# Fitting a nanobody to subunit F of a V-type ATP synthase

A surface that mixes hydrocarbon side chains with charged and polar ones poses a chemical problem: a binder has to cover the oily parts while leaving the polar groups with partners or with water. The helical site considered here, on V-type ATP synthase subunit F from Bacillota, is such a surface. All the structures below are computer predictions, and the effects on binding are estimated from them rather than measured.

The target sequence is: MKALVLSDNMDTLTGMRLAGIDGKIIHERSELISELNEIYQKKDIGLVIITESLAEKAKDEISLLKLKKGPPIIIEVPDRQGSRRPPDFLTRYIKESVGIKI

The starting nanobody, of 124 residues, is: QVQLVESGGSLVQPGGSLRLSCAASGRTSDDDAMGWFRQAPGKEREFVAAINWDGAITNYADSAKGRFTLSRDNTKNTVYLQMNSLKPDDTAVYYCAAVNRIFPVEGAEEYDYWGQGTQVTVSS

Modelled complex:
């Protein structure tokens, strides 16, 4: 299963790359829609991980995609919050919440 | 190979209504967006409206908002553009277009398949 992280936060992307998961930095709604269009056209990604603050910019579109049969599977993950969170928080969240080994 | 056939273009008076249809055939993808563009004489083709694969998401050009409604019937592989409150500025050849995208796109260069066009003329 090939995975891709979409986030507006570079620290999130850096943390996921340390876990071996590629990602793209996305700041605006139009960029997110364009990237999702590419993902569904190429069909080489099985899991799309989107941080919640980014997903909110296209809330209706993301909700629609979650109802669509995969692949890809779309999951939202929390944004990294403050310095209290360990660097591997998102990878542990995904493993524990979704059951996907990364 | 996708083939698109527009119909419903006509001469109407200002304030009138018209419904355009675009029938698609040969399509094999469930993930297509479809849209309408128009071209008046001497002008470039411009975006009117687009709709995603299941009809839940639509985008409209500012000139179309509040007057035009785009819908689709996937059992007939057809999209419909209901045009109300027509103005002389709406006179154009209207083209149906399609592309393998999960969400609507507005640029004409994004679309891979085009119909032949149907003429809409709004004149008193």
């Amino acid at each position: 299963m090939k995975a891709l992280v979409l986030s507006d936060n570079m620290d999130t992307l850096t943390g996921m790359r340390l876990a071996g998961i590629d990602g793209k930095i996305i700041h605006e709604r139009s960029e997110l829609i364009s990237e999702l269009n590419e993902i569904y056209q190429k069909k080489d990604i099985g899991l799309v991980i989107i941080t919640e603050s980014l997903a909110e910019k296209a809330k209706d579109e993301i909700s629609l995609l979650k109802l669509k049969k995969g692949p890809p599977i779309i999951i939202e993950v929390p944004d990294r919050q403050g310095s209290r969170r360990p660097p591997d928080f998102l990878t542990r969240y995904i493993k524990e919440s979704v059951g996907i080994k990364i | 190979q996708v083939q698109l056939v527009e119909s419903g273009g006509s001469l109407v008076q200002p304030g009138g209504s018209l419904r355009l249809s675009c029938a698609a055939s040969g399509r094999t993808s469930d993930d297509d967006a479809m849209g309408w563009f128009r071209q008046a004489p001497g002008k470039e083709r411009e975006f009117v409206a687009a709709i995603n694969w299941d009809g839940a998401i639509t985008n409209y050009a500012d000139s179309a908002k509040g007057r035009f409604t785009l819908s689709r019937d996937n059992t007939k592989n057809t999209v419909y553009l209901q045009m109300n409150s027509l103005k002389p500025d709406d006179t154009a050849v209207y083209y149906c277009a399609a592309v393998n995208r999960i969400f609507p796109v507005e640029g004409a260069e994004e679309y891979d398949y085009w119909g032949q066009g149907t003429q809409v003329t709004v004149s008193s």

Numbering runs sequentially along each chain, with no antibody scheme. In the starting model, the nanobody's CDR3 loop sets Ile102 and Phe103 against the target's helices, and the backbone of each hydrogen bonds to target Asn37. From CDR2, Ile57 lies against target Glu61 and Leu64, while Asp31 of CDR1 forms salt bridges with target Lys43 and Lys68. Every substitution is in the nanobody, and each mutant is built on and compared with the running best, initially this starting design.

1. What follows from changing Phe103 to Arg in CDR3? The substitution is predicted to be severely damaging. The phenyl ring lies among target Ile33, Leu36, Asn37, Glu61 and Leu65, whereas the mutant cannot be placed reliably on the target. Burying a charge in this largely oily patch is probably too costly, even with an acid nearby.

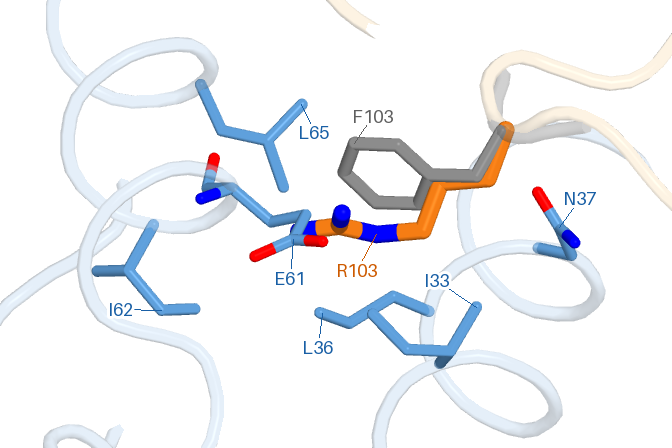
Phe103 to Arg, overlaid on the earlier pose near target Ile33, Leu36 and Leu65, with the old side chain gray, the new one orange and target residues blue. The close-ups each come from a single predicted structure, whose polar contacts are dashed; a bond that most other predictions lack is treated as absent in the text.

2. How does the design fare with Asp54 to Tyr in CDR2, plus Arg101 to Gln and Ile102 to Arg in CDR3? It comes out far behind in the prediction. Before the change, Asp54 only grazes target Leu64, Arg101 hydrogen bonds to Gln41, and Ile102 rests against Asn37, Tyr40, Leu65 and Lys68. Afterwards no dependable complex emerges. A positive charge beside target Leu65 and Lys68 is a plausible cause, though the three effects cannot be separated.

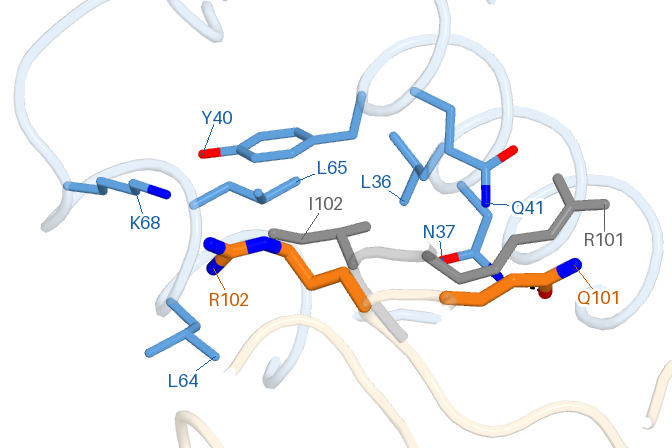
Ile102 to Arg and Arg101 to Gln, with target Asn37, Tyr40, Gln41 and Lys68.

3. What about Ile57 to Phe in CDR2, with Phe103 to His and Val105 to Leu in CDR3? The combination is predicted to impair binding greatly. Its placement is too uncertain for new contacts to be read. Histidine brings polarity to the oily patch, phenylalanine adds bulk beside target Glu61 and Leu64, and leucine enlarges a residue that just brushes target Asn37. Any of these could contribute.

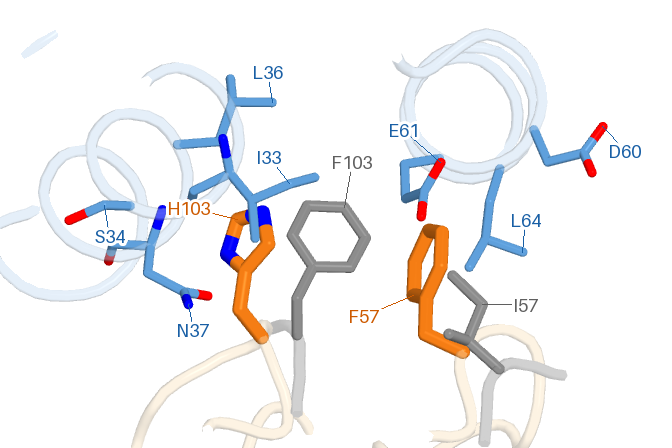
Phe103 to His and Ile57 to Phe, overlaid on the earlier pose near target Ile33, Leu36, Glu61 and Leu64.

4. Does Val105 to Thr matter on its own? It is predicted to be tolerated, with no clear gain. Valine's faint contact with target Asn37 disappears, and the similarly shaped threonine finds no steady partner. Elsewhere, Ile57 loses contact with target Glu61 and Phe103 its packing against Asn37, at little apparent cost. The starting design remains the running best.

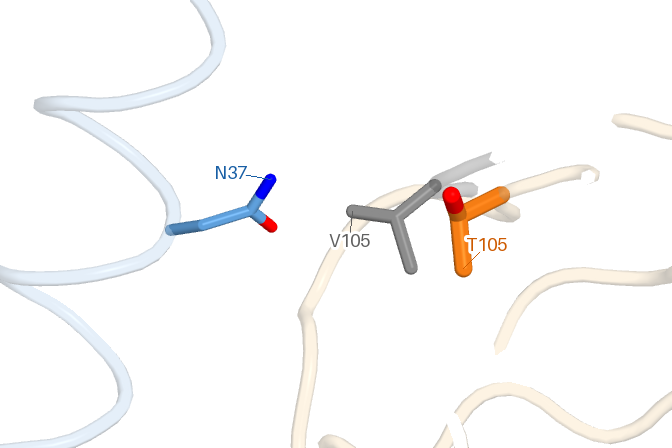
Val105 to Thr, with target Asn37.

5. What happens when CDR3 takes Asn100 to Gln, Ile102 to Val and Phe103 to Tyr together? These substitutions are predicted to be highly damaging, and they leave no trustworthy model of the complex. Asn100 hardly reaches target Gln41, so suspicion falls on the other two. Valine removes a carbon from a well-packed side chain, and tyrosine adds a hydroxyl near the target's leucines. Conservative changes may still matter at closely fitted positions.

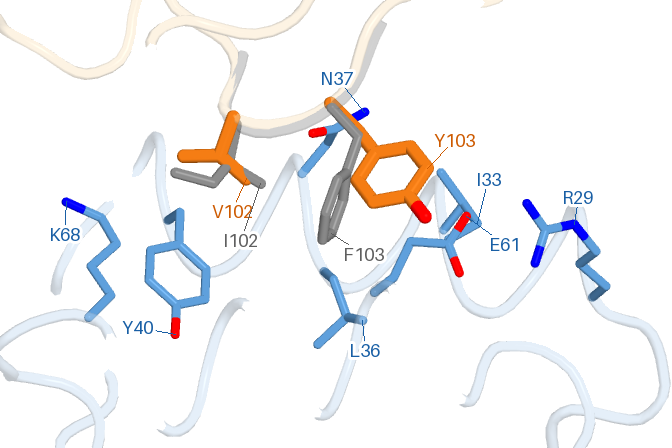
Ile102 to Val and Phe103 to Tyr, overlaid on the earlier pose near target Ile33, Leu36, Asn37 and Tyr40.

6. What is the effect of Phe103 to Leu alone? It is predicted to be advantageous, and this mutant becomes the running best. Leucine keeps the contacts with target Ile33, Leu36, Glu61 and Leu65 and the backbone hydrogen bond to Asn37, giving up only the packing against Asn37. The nanobody's Ile57 now also reaches target Asp60. A smaller, branched side chain may settle between the helices more easily than a rigid ring.

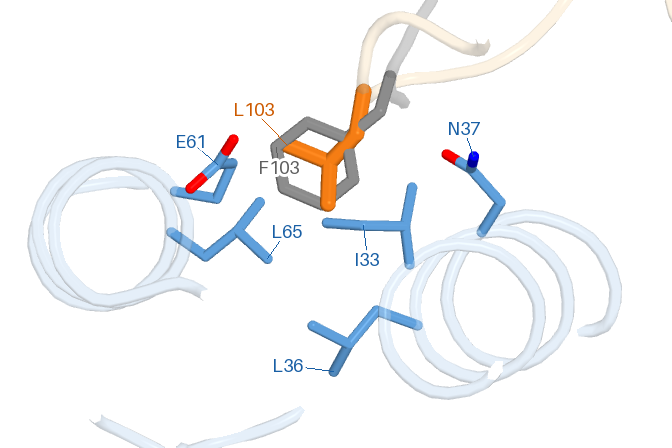
Phe103 to Leu, with target Ile33, Leu36, Asn37, Glu61 and Leu65.

7. Does Ile57 to Leu make a difference in CDR2? The two designs come out level in the prediction, so isoleucine stays. Both isomers lie against target Asp60, Glu61 and Leu64, suggesting that the position of the branch matters little here.

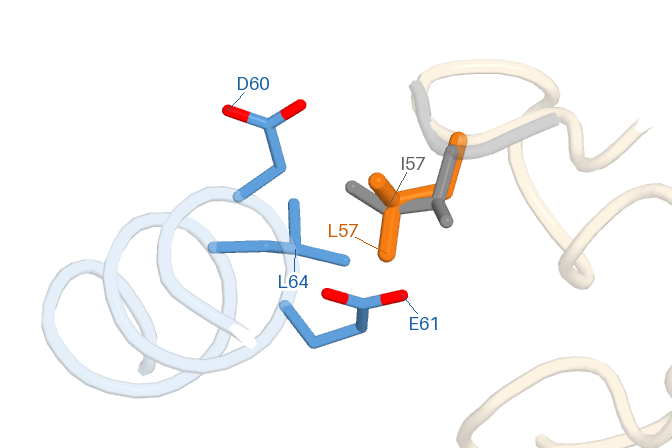
Ile57 to Leu, with target Asp60, Glu61 and Leu64.

8. How does CDR3 respond to Asn100 to Gly, Arg101 to Leu and Leu103 to Met? The set is predicted to be tolerated, without displacing the running best. Glycine, like asparagine, only skims target Gln41. Leu101 still lies against target Asn37 but cannot make arginine's hydrogen bond to Gln41. Met103 keeps the backbone bond and its contacts with target Glu61 and Leu65, trading Ile33 and Leu36 for Leu64. A flexible nonpolar chain seems acceptable at 103, at least in this company.

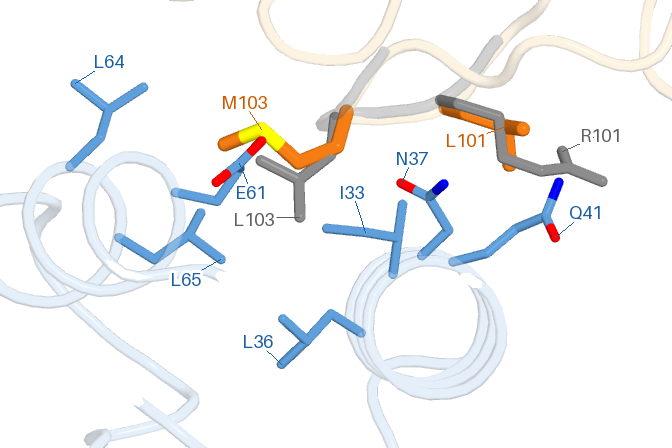
Leu103 to Met and Arg101 to Leu, with target Asn37, Gln41, Leu64 and Leu65.

9. What comes of Ala33 to Thr in CDR1, paired with Arg101 to Gln? The pair is predicted to improve binding, and both enter the running best. Nanobody residue 33 has no steady target contact in either form. Gln101 keeps the packing against target Asn37 and hydrogen bonds to it in place of Gln41, which now bonds to the backbone of the nanobody's Asn100. Pairing one amide with another is a likely benefit, although an indirect effect of the threonine remains possible.

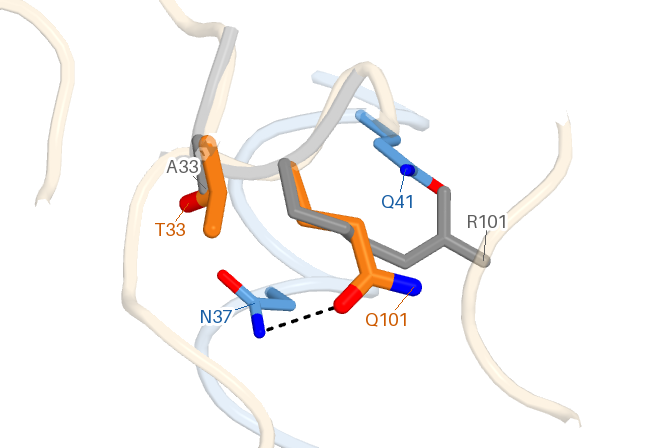
Arg101 to Gln and Ala33 to Thr, with target Asn37 and Gln41.

10. Is anything changed by Ala56 to Ser in CDR2? Predicted binding stays about the same, and alanine is retained. Either small residue merely brushes target Leu64, and the added hydroxyl makes no bond to the target. The nanobody's Ile102 loses its packing against target Asn37 with little evident effect.

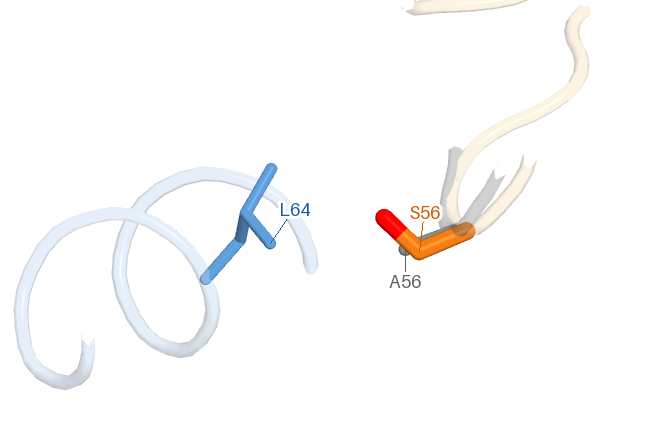
Ala56 to Ser, with target Leu64.

11. What does Ile57 to Val do? This mutant comes out behind in the prediction. Valine still meets target Glu61 and Leu64 but no longer reaches Asp60. With one carbon fewer than isoleucine or leucine, it probably covers this stretch of helix less fully.

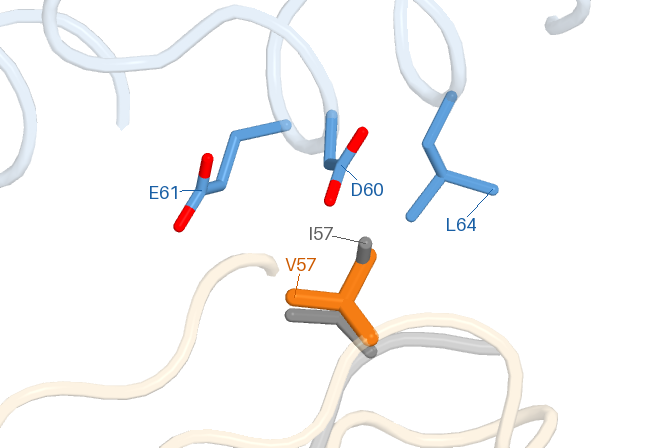
Ile57 to Val, with target Asp60, Glu61 and Leu64.

12. How do Ala56 to Tyr and Ile57 to Tyr perform together? They are predicted to impair binding severely. Tyr56 loses alanine's slight contact with target Leu64. Tyr57 stays against target Glu61 and Leu64 and even hydrogen bonds to Glu61, but loses Asp60. The contacts hardly explain so large a drop, though two adjacent rings may be too bulky for this loop.

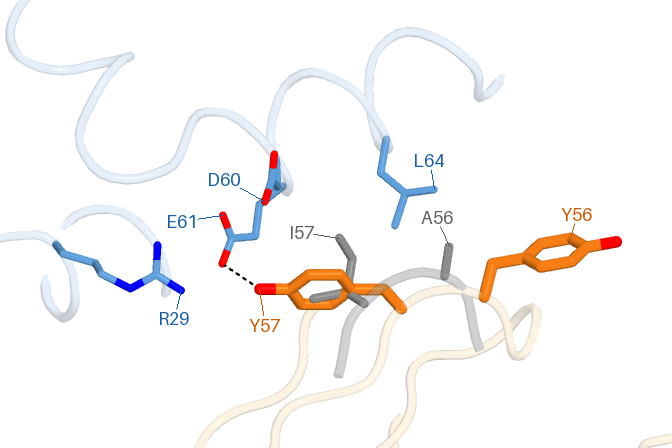
Ile57 to Tyr and Ala56 to Tyr, with target Asp60, Glu61 and Leu64.

13. What results from Asp31 to Glu in CDR1, with Val105 to Thr and Glu106 to Tyr in CDR3? The mutant comes out ahead in the prediction, and all three are carried forward. Glu31 preserves the salt bridge to target Lys68. Thr105 exchanges valine's faint contacts for a hydrogen bond to target Ser34. Where Glu106 has no steady partner, Tyr106 lies against target Arg29 and Ser30 and hydrogen bonds to Arg29. The nanobody's Asn59 also gains bonds to target Arg29 and Glu61, and packing against Asn37 passes from Ile102 to Leu103. The wider polar network plausibly explains the gain, but no single substitution can be credited.

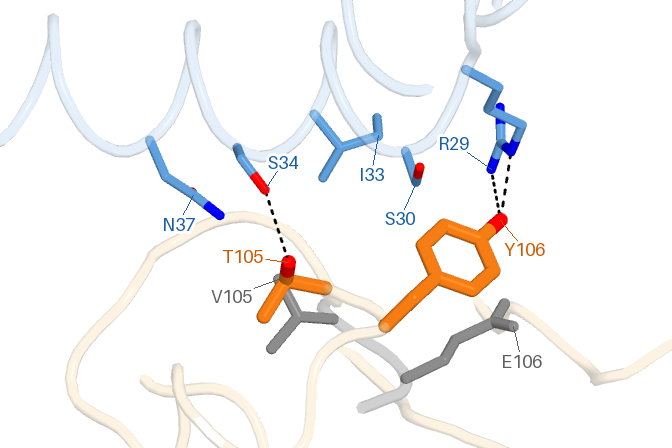
Glu106 to Tyr and Val105 to Thr, with target Arg29, Ser30 and Ser34.

14. In this setting, what does Leu103 to Phe, a return to the starting residue, bring? It is predicted to be strongly damaging. The ring keeps most of leucine's contacts, apart from packing against target Asn37, which Ile102 regains. However, the nanobody's Asn59 loses both hydrogen bonds and Ile102 leaves target Leu65. The larger side chain seems to disturb the fit of its neighbours.

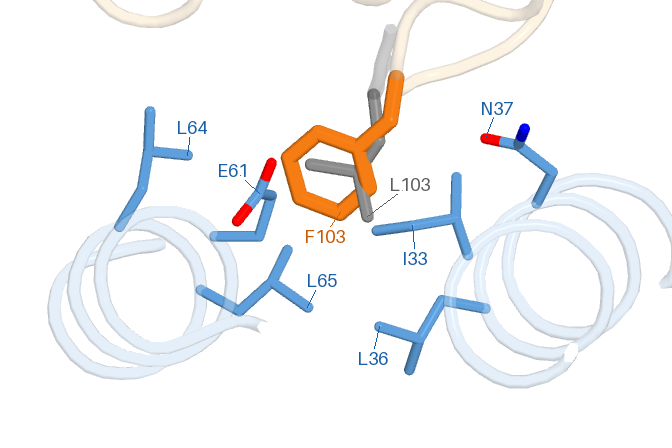
Leu103 to Phe, with target Ile33, Leu36, Asn37 and Leu65.

15. And Leu103 to Arg? The mutant falls far behind in the prediction. Leucine's snug position among target Ile33, Leu36 and Leu65 gives way to a complex with no reliable arrangement. As in the first mutant, a charge appears unsuited to this patch, and the added contacts elsewhere do not compensate.

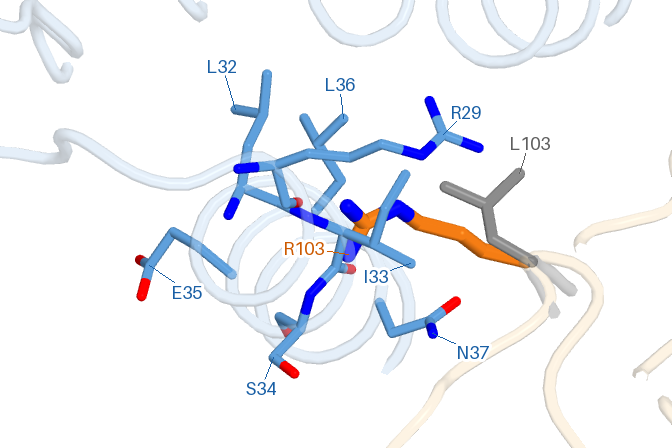
Leu103 to Arg, overlaid on the earlier pose near target Ile33, Leu36 and Asn37.

16. What is the outcome of Ile57 to Lys? It is predicted to impair binding greatly. Isoleucine here touches target Glu61 and Leu64, while lysine keeps only Leu64 and forms no salt bridge with the nearby acids. The nanobody's Asn59 loses its bonds, and Leu103 its packing against target Asn37. New contacts from Glu31 to target Lys43 and Lys68, and from Trp53 to Lys68, do not offset this. Nonpolar coverage seems more useful at 57 than an opposite charge.

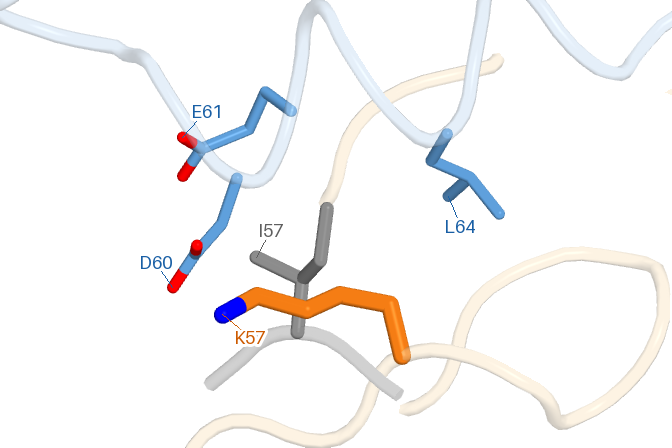
Ile57 to Lys, with target Asp60, Glu61 and Leu64.

17. Where do Glu31 to Asp, Asp54 to Ser and Gln101 to Arg leave the design? They put it far behind in the prediction. Asp31 keeps the bridge to target Lys68, and Ser54, replacing a residue with no steady contact, grazes Leu64. Arg101 swaps the hydrogen bond to target Asn37 for a salt bridge with Glu38. The nanobody's Trp53 and Ala56 gain packing, but Asn59 again loses its bonds and Leu103 its packing against Asn37. The interface may have shifted, though the responsible substitution is unclear.

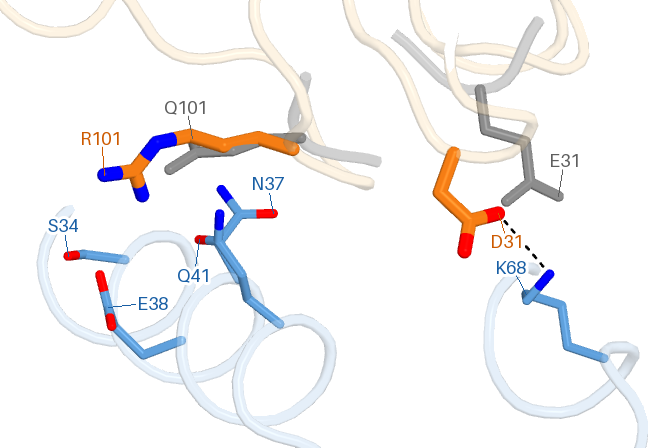
Gln101 to Arg and Glu31 to Asp, with target Asn37, Glu38 and Lys68.

18. How does Tyr106 to Arg fare? The substitution is predicted to be very damaging. Tyrosine lies against target Arg29 and Ser30 and hydrogen bonds to Arg29, whereas the mutant's position on the target is uncertain. Repulsion between the two arginines is a reasonable inference, since the earlier glutamate at 106 allows a well-defined complex.

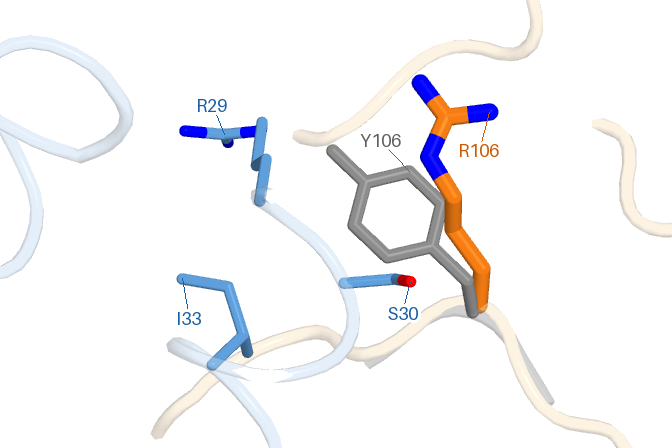
Tyr106 to Arg, overlaid on the earlier pose near target Arg29, Ser30 and Ile33.

19. What does Ile57 to Leu do in the present running best? It is predicted to be tolerated, with no clear advantage, so isoleucine stays. Leucine keeps target Glu61 and Leu64 and adds Asp60. That extra contact evidently counts for little, which suggests that valine's earlier setback reflects overall fit more than Asp60 alone.

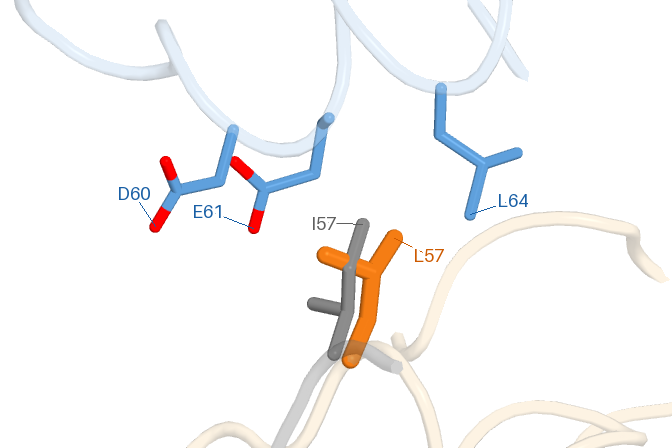
Ile57 to Leu, with target Asp60, Glu61 and Leu64.

The best design overall is mutant 13, which has a confidently modelled interface and comes out far ahead of the start in the prediction. It carries Asp31 to Glu, Ala33 to Thr, Arg101 to Gln, Phe103 to Leu, Val105 to Thr and Glu106 to Tyr.

Its sequence is: QVQLVESGGSLVQPGGSLRLSCAASGRTSDEDTMGWFRQAPGKEREFVAAINWDGAITNYADSAKGRFTLSRDNTKNTVYLQMNSLKPDDTAVYYCAAVNQILPTYGAEEYDYWGQGTQVTVSS

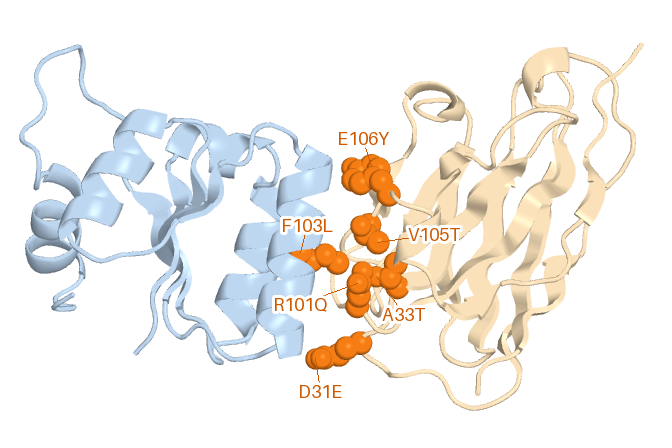
The whole final complex, with the target pale blue, the nanobody pale orange and the side chains that differ from the start as orange spheres.

For this target, the predictions favor a nonpolar centre ringed by hydrogen bonds. Nanobody positions 102 and 103 carry that centre, both bonding through their backbones to target Asn37. Leucine is preferred at 103, against target Ile33, Leu36 and Leu65. Isoleucine at 102 covers target Tyr40 and Leu65, although it is never varied alone. Position 57 takes isoleucine or leucine against target Glu61 and Leu64.

Around the centre, the favored arrangement pairs the nanobody's Gln101 with target Asn37, Thr105 and Glu110 with Ser34, Tyr106 with Arg29, Asn59 with Arg29 and Glu61, and Glu31 with Lys68. The substitutions among these arrive in groups, so their separate worth is less certain. The predictions argue against a positive charge at 57, 103 or 106, a ring at 103, a shorter side chain at 57, and paired tyrosines at 56 and 57. They also favor keeping this network intact over gaining an isolated salt bridge.